User: A lone tryptophan stands among the tyrosines, leucines and arginines of a mostly helical site on my target, a TolC family protein from a Rhodospirillaceae bacterium.

The target sequence is: MKLSWQSLLTARNRLDLLENAVNIATEVFISRKKLREAGKETVINVLDAENEVSNAQINYTAASYDERLSIYQLLLSMGRLNPAFLNLS

The starting minibinder is: STALEVLIEFNIQLLTAGKAKDVAGMNKVISEFEVAAKDYPDYADIMEKFKDVMQEHADDVKNGKSAKDIISVMEKYDDLIAQAAAMQ

In silico complex, binder last:
């Protein structure tokens, strides 16, 4: 089986779930803002939705850093053991 | 060290500082990268693009850009490292 650098760096299922969580939290926030403008939502519930967007963004960002760091640290270690490992296409 | 190893080593350093939101540390990594990149003239185009991405990343962290904006910049490192690997 032949791996490509692009395939190796993009195979991240957890990041897709966390991105979706950002998208969902953002949709809820927008919806509650609209309900607030119509007098059908509390300020506290709008702020709670905004906090959930922030939390989802923090989780997505942290996971992206951690997974990239883990992959690059592994590739550097593998290349130092056998330089041929870094010749993936 | 090969050009590819230099790119990966500096990417690790920049991501570490970026995760910590250490903009001063990110700028130091960028300055050190500029010096190191001069040793790899065959990769000059990739090295310049990589430096530009590092600057964009540091600016986005400094300005508090969204997760999607910052992750979009980090994907540019992946592409440039893949380009460097293909040249070896």

How do they fit together?

Advisor: Binder helices 1 and 4 supply most of the contacts, lying against target residues including Trp5, Tyr65, Arg68, Tyr72 and Leu76. Every structure here is computed, and each effect on binding is a judgment from the predicted interface, not a measurement.

User: What does D60H/I71V/A86K do in the first trial?

Advisor: It is expected to help, and becomes the working design. On binder helix 4, the smaller Val71 rests against target Tyr60 and Ser64 as isoleucine does, while its neighbour Ile70 gains contact with target Tyr65. Binder positions 60 and 86 have no steady partner before or after. Valine may let the helix settle closer, but no single change can take the credit.

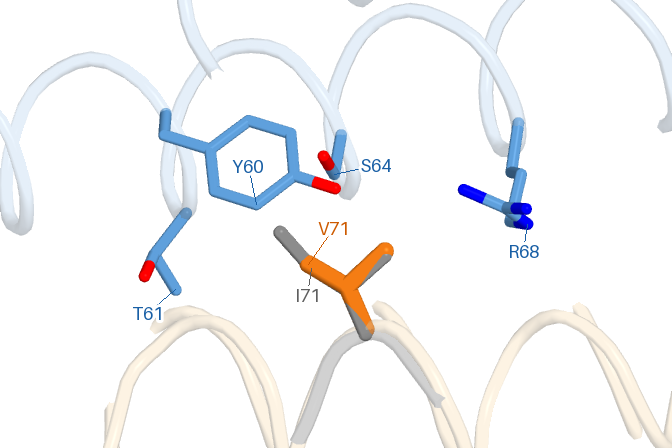
I71V near target Tyr60 and Ser64, with the old side chain gray, the new one orange and target residues blue. Here and below, any dashes link polar atoms that lie close in one sampled model; some don't hold up in repeat predictions, and the text doesn't count them.

User: What about G18L/D78Y/I81F on top of that?

Advisor: Expect it to hurt badly; no reliable placement emerges. In the working design, the backbone of Gly18 on helix 1 hydrogen-bonds to target Tyr65. On helix 4, Asp78 forms a salt bridge with target Arg68 and a hydrogen bond with target Tyr72, which binder Ile81 also touches. Added bulk and a lost charge plausibly spoil this close fit.

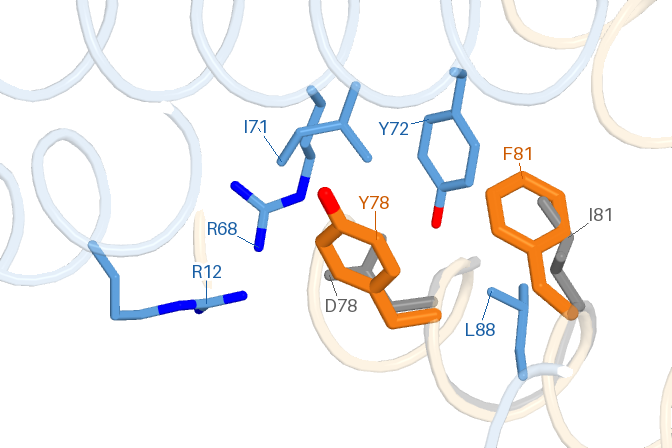
D78Y/I81F laid onto the earlier pose, near target Arg12, Arg68 and Tyr72.

User: And I8M/E34K/Q83K?

Advisor: Predicted binding is about level, so the working design stays. On helix 1, Met8 keeps isoleucine's contacts with target Tyr72 and Leu76 and also reaches Leu75. Binder Asp78 gains a salt bridge to target Arg12, but binder Ile12 and Ile70 lose packing. Binder positions 34 and 83 remain without steady contacts.

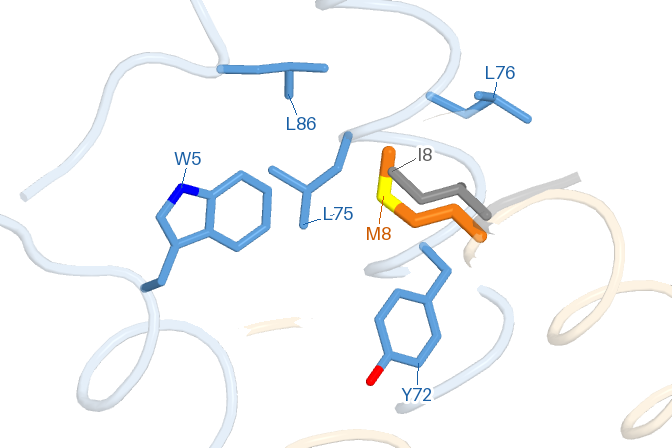
I8M beside target Tyr72, Leu75 and Leu76.

User: How does E5D/I70W/E75S fare?

Advisor: It is expected to hurt greatly, leaving the binder's position uncertain. Beforehand, binder Glu5 lies against target Leu76, Ile70 meets target Tyr65, and Glu75 grazes target Arg68. Tryptophan may be too large beside that tyrosine, though the shortened side chains could matter too.

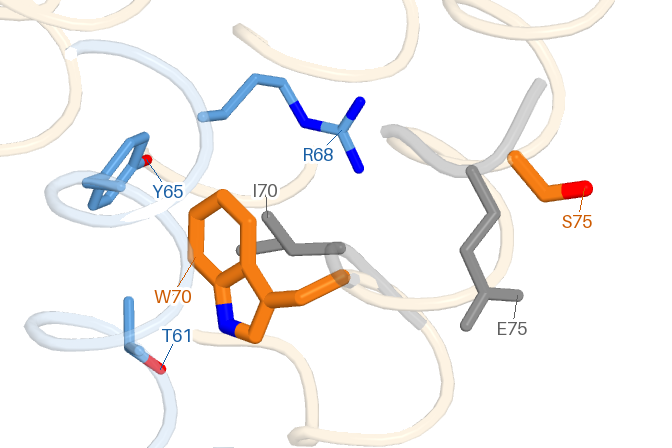
I70W/E75S near target Thr61, Tyr65 and Arg68.

User: What happens with N11D/G18A/H57V?

Advisor: This trial is expected to hurt severely, and gives no dependable complex. In the working design, Asn11 touches target Tyr72, while Gly18 and helix 3's His57 both hydrogen-bond to target Tyr65. Valine's side chain cannot make that bond, alanine may crowd the ring, and aspartate puts a charge beside an aromatic surface.

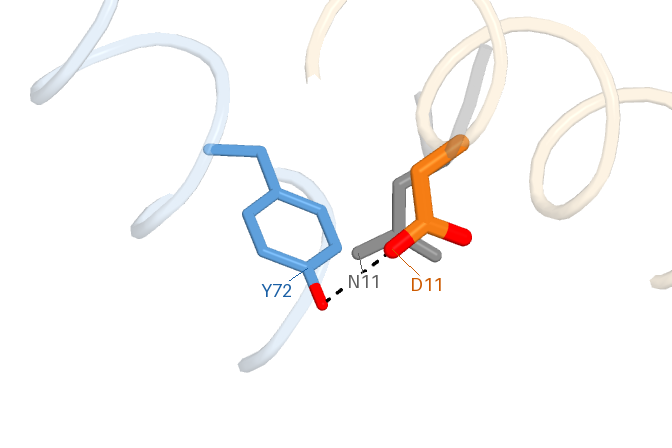
N11D beside target Tyr72.

User: What of I12Y/G18F/D78E?

Advisor: It is expected to hurt a great deal, and the binder sits differently. On helix 1, Ile12 covers target Tyr72, Gln73 and Leu76, whereas Tyr12 meets target Met1, Leu69 and Gln73. Binder Phe18 lies on target Ile58 and Ala62 instead of bonding to Tyr65. Binder Glu78 still pairs with target Arg68 but loses the bond to Tyr72. The new rings may not fit the original arrangement.

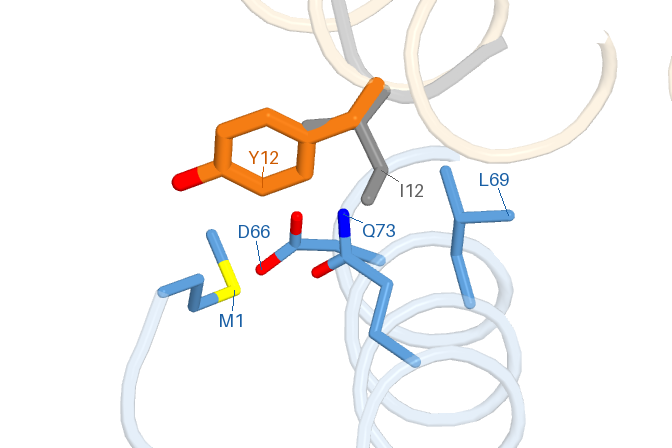
I12Y near target Met1, Leu69 and Gln73, with the old binder laid onto the new pose.

User: How about I8V/K68R/M74F?

Advisor: The set is expected to hurt sharply. Binder Val8 keeps isoleucine's partners, and Phe74 on helix 4 meets target Ser64, Tyr65 and Arg68, as methionine does. Binder position 68 trades a hydrogen bond with target Asn23 for a salt bridge with Glu19. However, binder Gly18 loses target Tyr65, and binder Ile12 loses target Leu76. Perhaps the rigid ring props the helices apart, but the contacts only partly explain so large a drop.

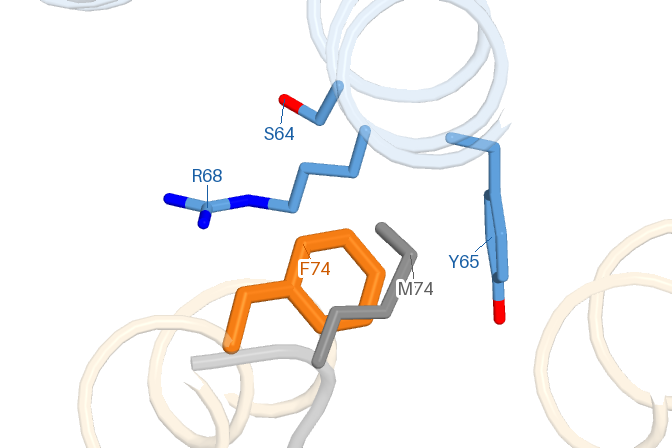
M74F against target Ser64, Tyr65 and Arg68.

User: What does I8M/N27K/Q83K give?

Advisor: No real difference is expected. Binder Met8 again adds target Leu75, while binder Ile12 loses target Leu76. Binder Asp78 picks up target Arg12, and binder Ala82 reaches target Trp5 and Gln6. The lysines, like the residues they replace, have no steady partner. Extra contacts need not improve a design.

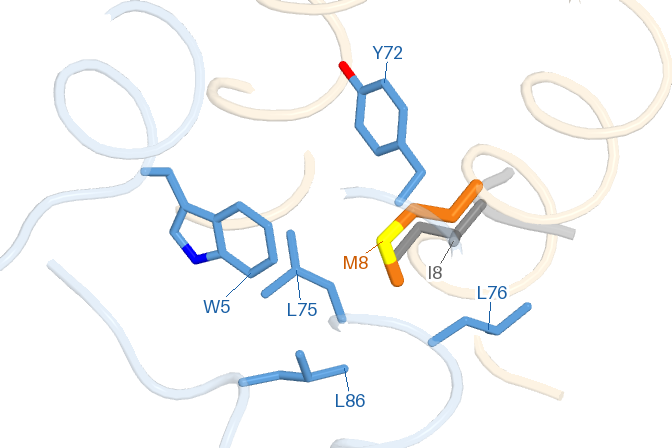
I8M among target Trp5, Tyr72, Leu75 and Leu76.

User: And I8V/L15W/I70F?

Advisor: That is expected to hurt heavily, with no trustworthy placement. Leu15 on binder helix 1 normally nestles among target Tyr65, Arg68 and Leu69, and binder Ile70 touches the same tyrosine. Larger rings probably overfill this region, while valine offers less surface to target Tyr72 and Leu76.

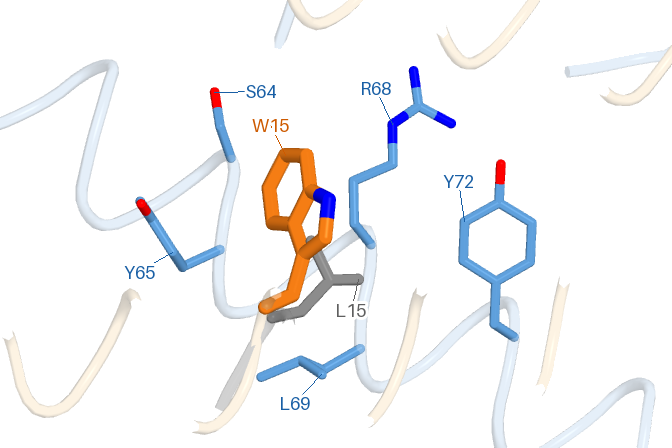
L15W near target Tyr65, Arg68 and Leu69.

User: How does I8M/A24E/D52N compare?

Advisor: It is expected to be neutral. Binder positions 24 and 52 have no lasting contacts either way, while binder Ile81 gains target Leu9 and binder Ala82 gains target Trp5. Once more, binder Met8 reaches target Leu75 as binder Ile12 loses target Leu76, which suggests an even trade.

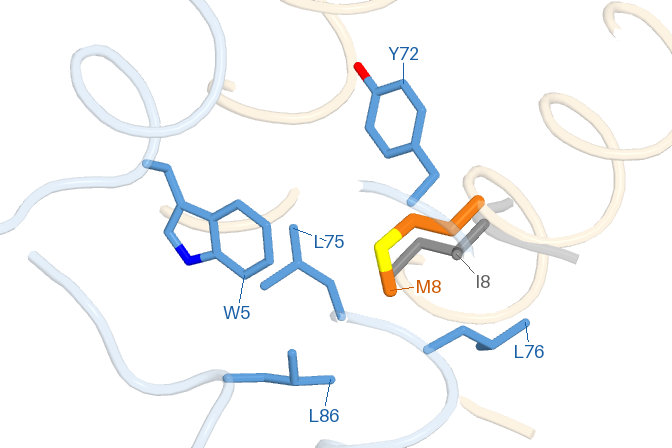
I8M near target Tyr72, Leu75 and Leu76.

User: Where does E75Q/I81E/A85Y lead?

Advisor: These helix 4 changes are expected to hurt, and the binder shifts. Glu81 keeps isoleucine's contact with target Tyr72 and adds a hydrogen bond. Binder position 85 goes from brushing target Leu86 and Leu88 to lying on Leu81, Asn82 and Pro83, while binder position 75 stays marginal. Helix 1 loses contacts with target Leu76, Arg80 and Leu86, so the new interactions seem to cost the original alignment.

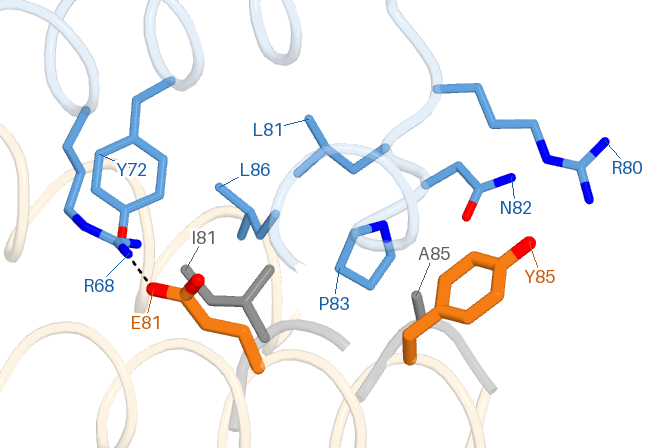
I81E/A85Y near target Tyr72, Leu81, Asn82 and Pro83.

User: What is the call on I12F/A67S/K68Y?

Advisor: It is expected to hurt. Binder Phe12 adds target Leu69 to isoleucine's partners. On helix 4, Ser67 keeps target Gln57, and Tyr68 keeps target Asn23 while adding Val22 and Tyr60. Yet binder Glu5, Glu9 and Val71 lose target Leu76, Arg80 and Ser64, respectively. Bulk in one place may loosen packing in another.

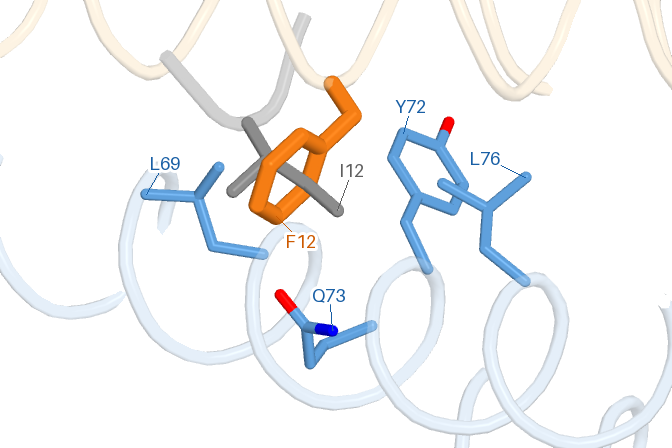
I12F beside target Leu69, Tyr72, Gln73 and Leu76.

User: And N11I/A67Y/K68Q?

Advisor: Binding is expected to stay much the same. Binder Ile11 touches target Tyr72 as asparagine does. Binder Tyr67 extends from target Gln57 to Val22 and Tyr60, and binder Asp78 gains target Arg12. Against that, binder Gln68 loses target Asn23 and binder Val71 loses target Ser64, so gains and losses may cancel.

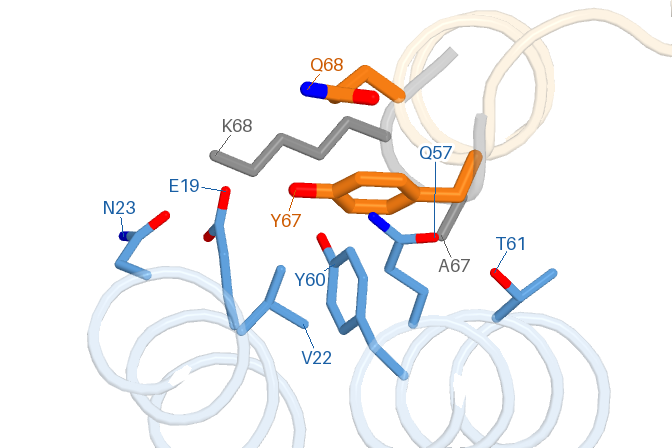
A67Y/K68Q near target Val22, Asn23, Gln57 and Tyr60.

User: What does L4E/I12K/D78S do?

Advisor: It is expected to hurt drastically, and no clear binding position remains. Binder Leu4 normally covers target Leu86, and binder Ile12 lies on target Tyr72, Gln73 and Leu76. Charges probably suit these largely nonpolar patches poorly, and serine cannot replace aspartate's salt bridge to target Arg68.

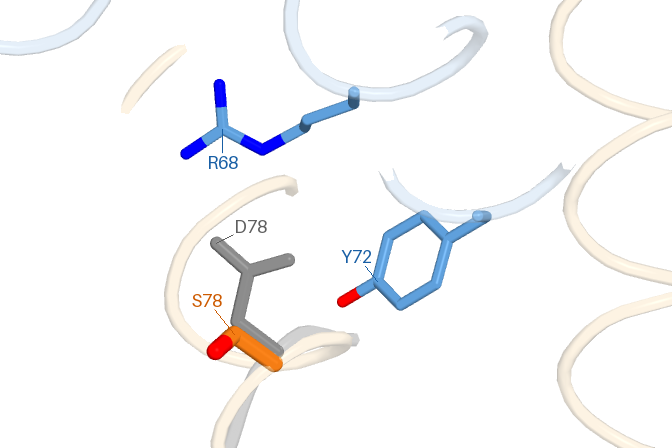
D78S laid onto the earlier pose, near target Arg68 and Tyr72.

User: How about E9P/L15E/A67P?

Advisor: Expect this to hurt greatly. Binder Glu15 stays among leucine's partners and forms a salt bridge with target Arg68. Binder Pro9 keeps target Leu76 but not Arg80, and binder Pro67 adds target Tyr60. Elsewhere, helix 1 loses contacts with target Tyr65 and Leu76. Proline may distort that helix, and partly burying a charge may cost more than the bridge repays.

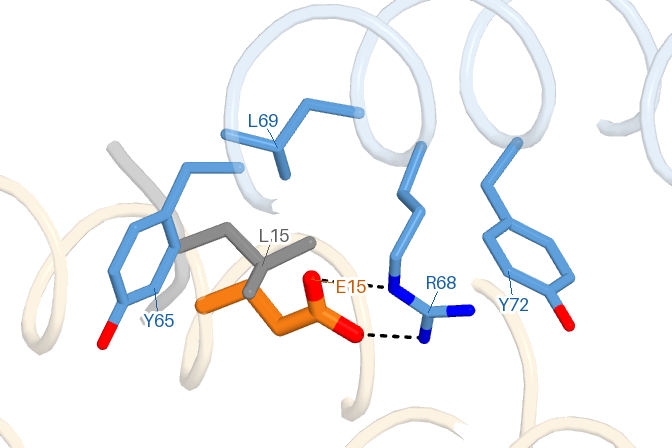
L15E among target Tyr65, Arg68, Leu69 and Tyr72.

User: What comes of E9D/Y77V/A82L?

Advisor: These changes are expected to help, and join the working design. On helix 4, Leu82 rests on target Trp5, where alanine has no steady contact, while Val77 gives up tyrosine's faint touch on target Tyr72. Binder Asp9 keeps target Leu76 but loses the Arg80 bridge, and binder Asn11 leaves target Tyr72. Binder Asp78 gains target Leu8, and binder Glu75 meets target Arg12, though near the like-charged Asp16. Covering the tryptophan with a nonpolar side chain is a plausible benefit, but the trial does not isolate it.

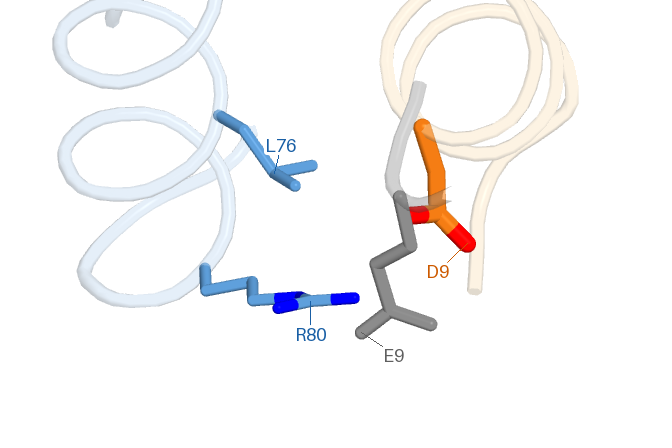
E9D near target Leu76 and Arg80.

User: And E5H/I12M/M87V on that design?

Advisor: It is expected to hurt. Binder His5 keeps target Leu76 and adds Leu86, binder Met12 keeps isoleucine's partners, and binder Val87 drops a slight contact with target Ser89. Meanwhile, binder Leu4 and Asp9 lose target Trp5 and Leu76, respectively, and binder Ala85 loses a backbone hydrogen bond to target Leu88. This end of the interface may loosen.

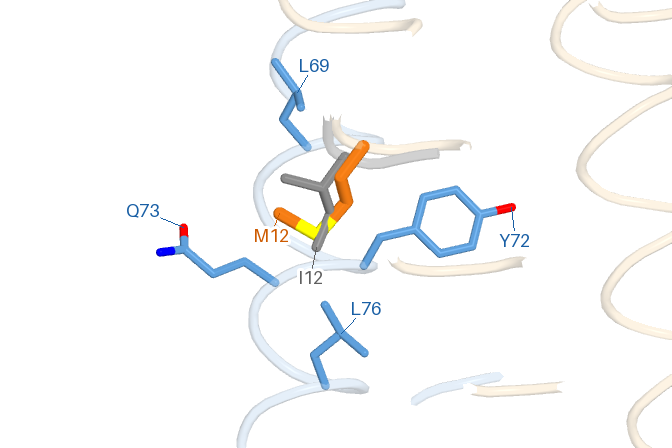
I12M beside target Leu69, Tyr72, Gln73 and Leu76.

User: Which design comes out best overall?

Advisor: The one combining D60H/I71V/A86K with E9D/Y77V/A82L. Its interface is confidently modelled, and its predicted binding is far better than the starting design's.

Its sequence is: STALEVLIDFNIQLLTAGKAKDVAGMNKVISEFEVAAKDYPDYADIMEKFKDVMQEHADHVKNGKSAKDIVSVMEKVDDLILQAAKMQ

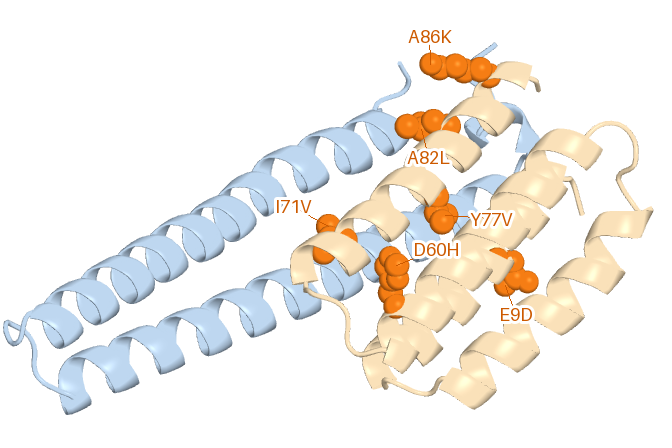
The whole final complex, target pale blue and binder pale orange, with side chains that differ from the start as orange spheres.

User: So what does this target want from a binder?

Advisor: The predictions favor moderately sized nonpolar side chains along two binder helices. On helix 1, Leu4, Ile8, Ile12 and Leu15 cover a strip including target Leu86, Leu76, Tyr72 and Tyr65. On helix 4, Ile70, Val71 and Met74 fit around target Tyr60, Ser64 and Tyr65, while binder Ile81, Leu82 and Ala85 cover target Trp5. They also favor keeping binder Asp78 paired with target Arg12, Arg68 and Tyr72, and binder Gly18 and His57 beside target Tyr65.

Methionine at binder position 8 and tyrosine at 67 appear tolerated, and the salt bridge to target Arg80 seems dispensable. Because the changes come in groups, the cautions are inferences: avoid large rings at binder positions 12, 15, 70 and 74, anything bigger than glycine at 18, charges at 4, 12, 15 and 81, and proline within the contacting helices.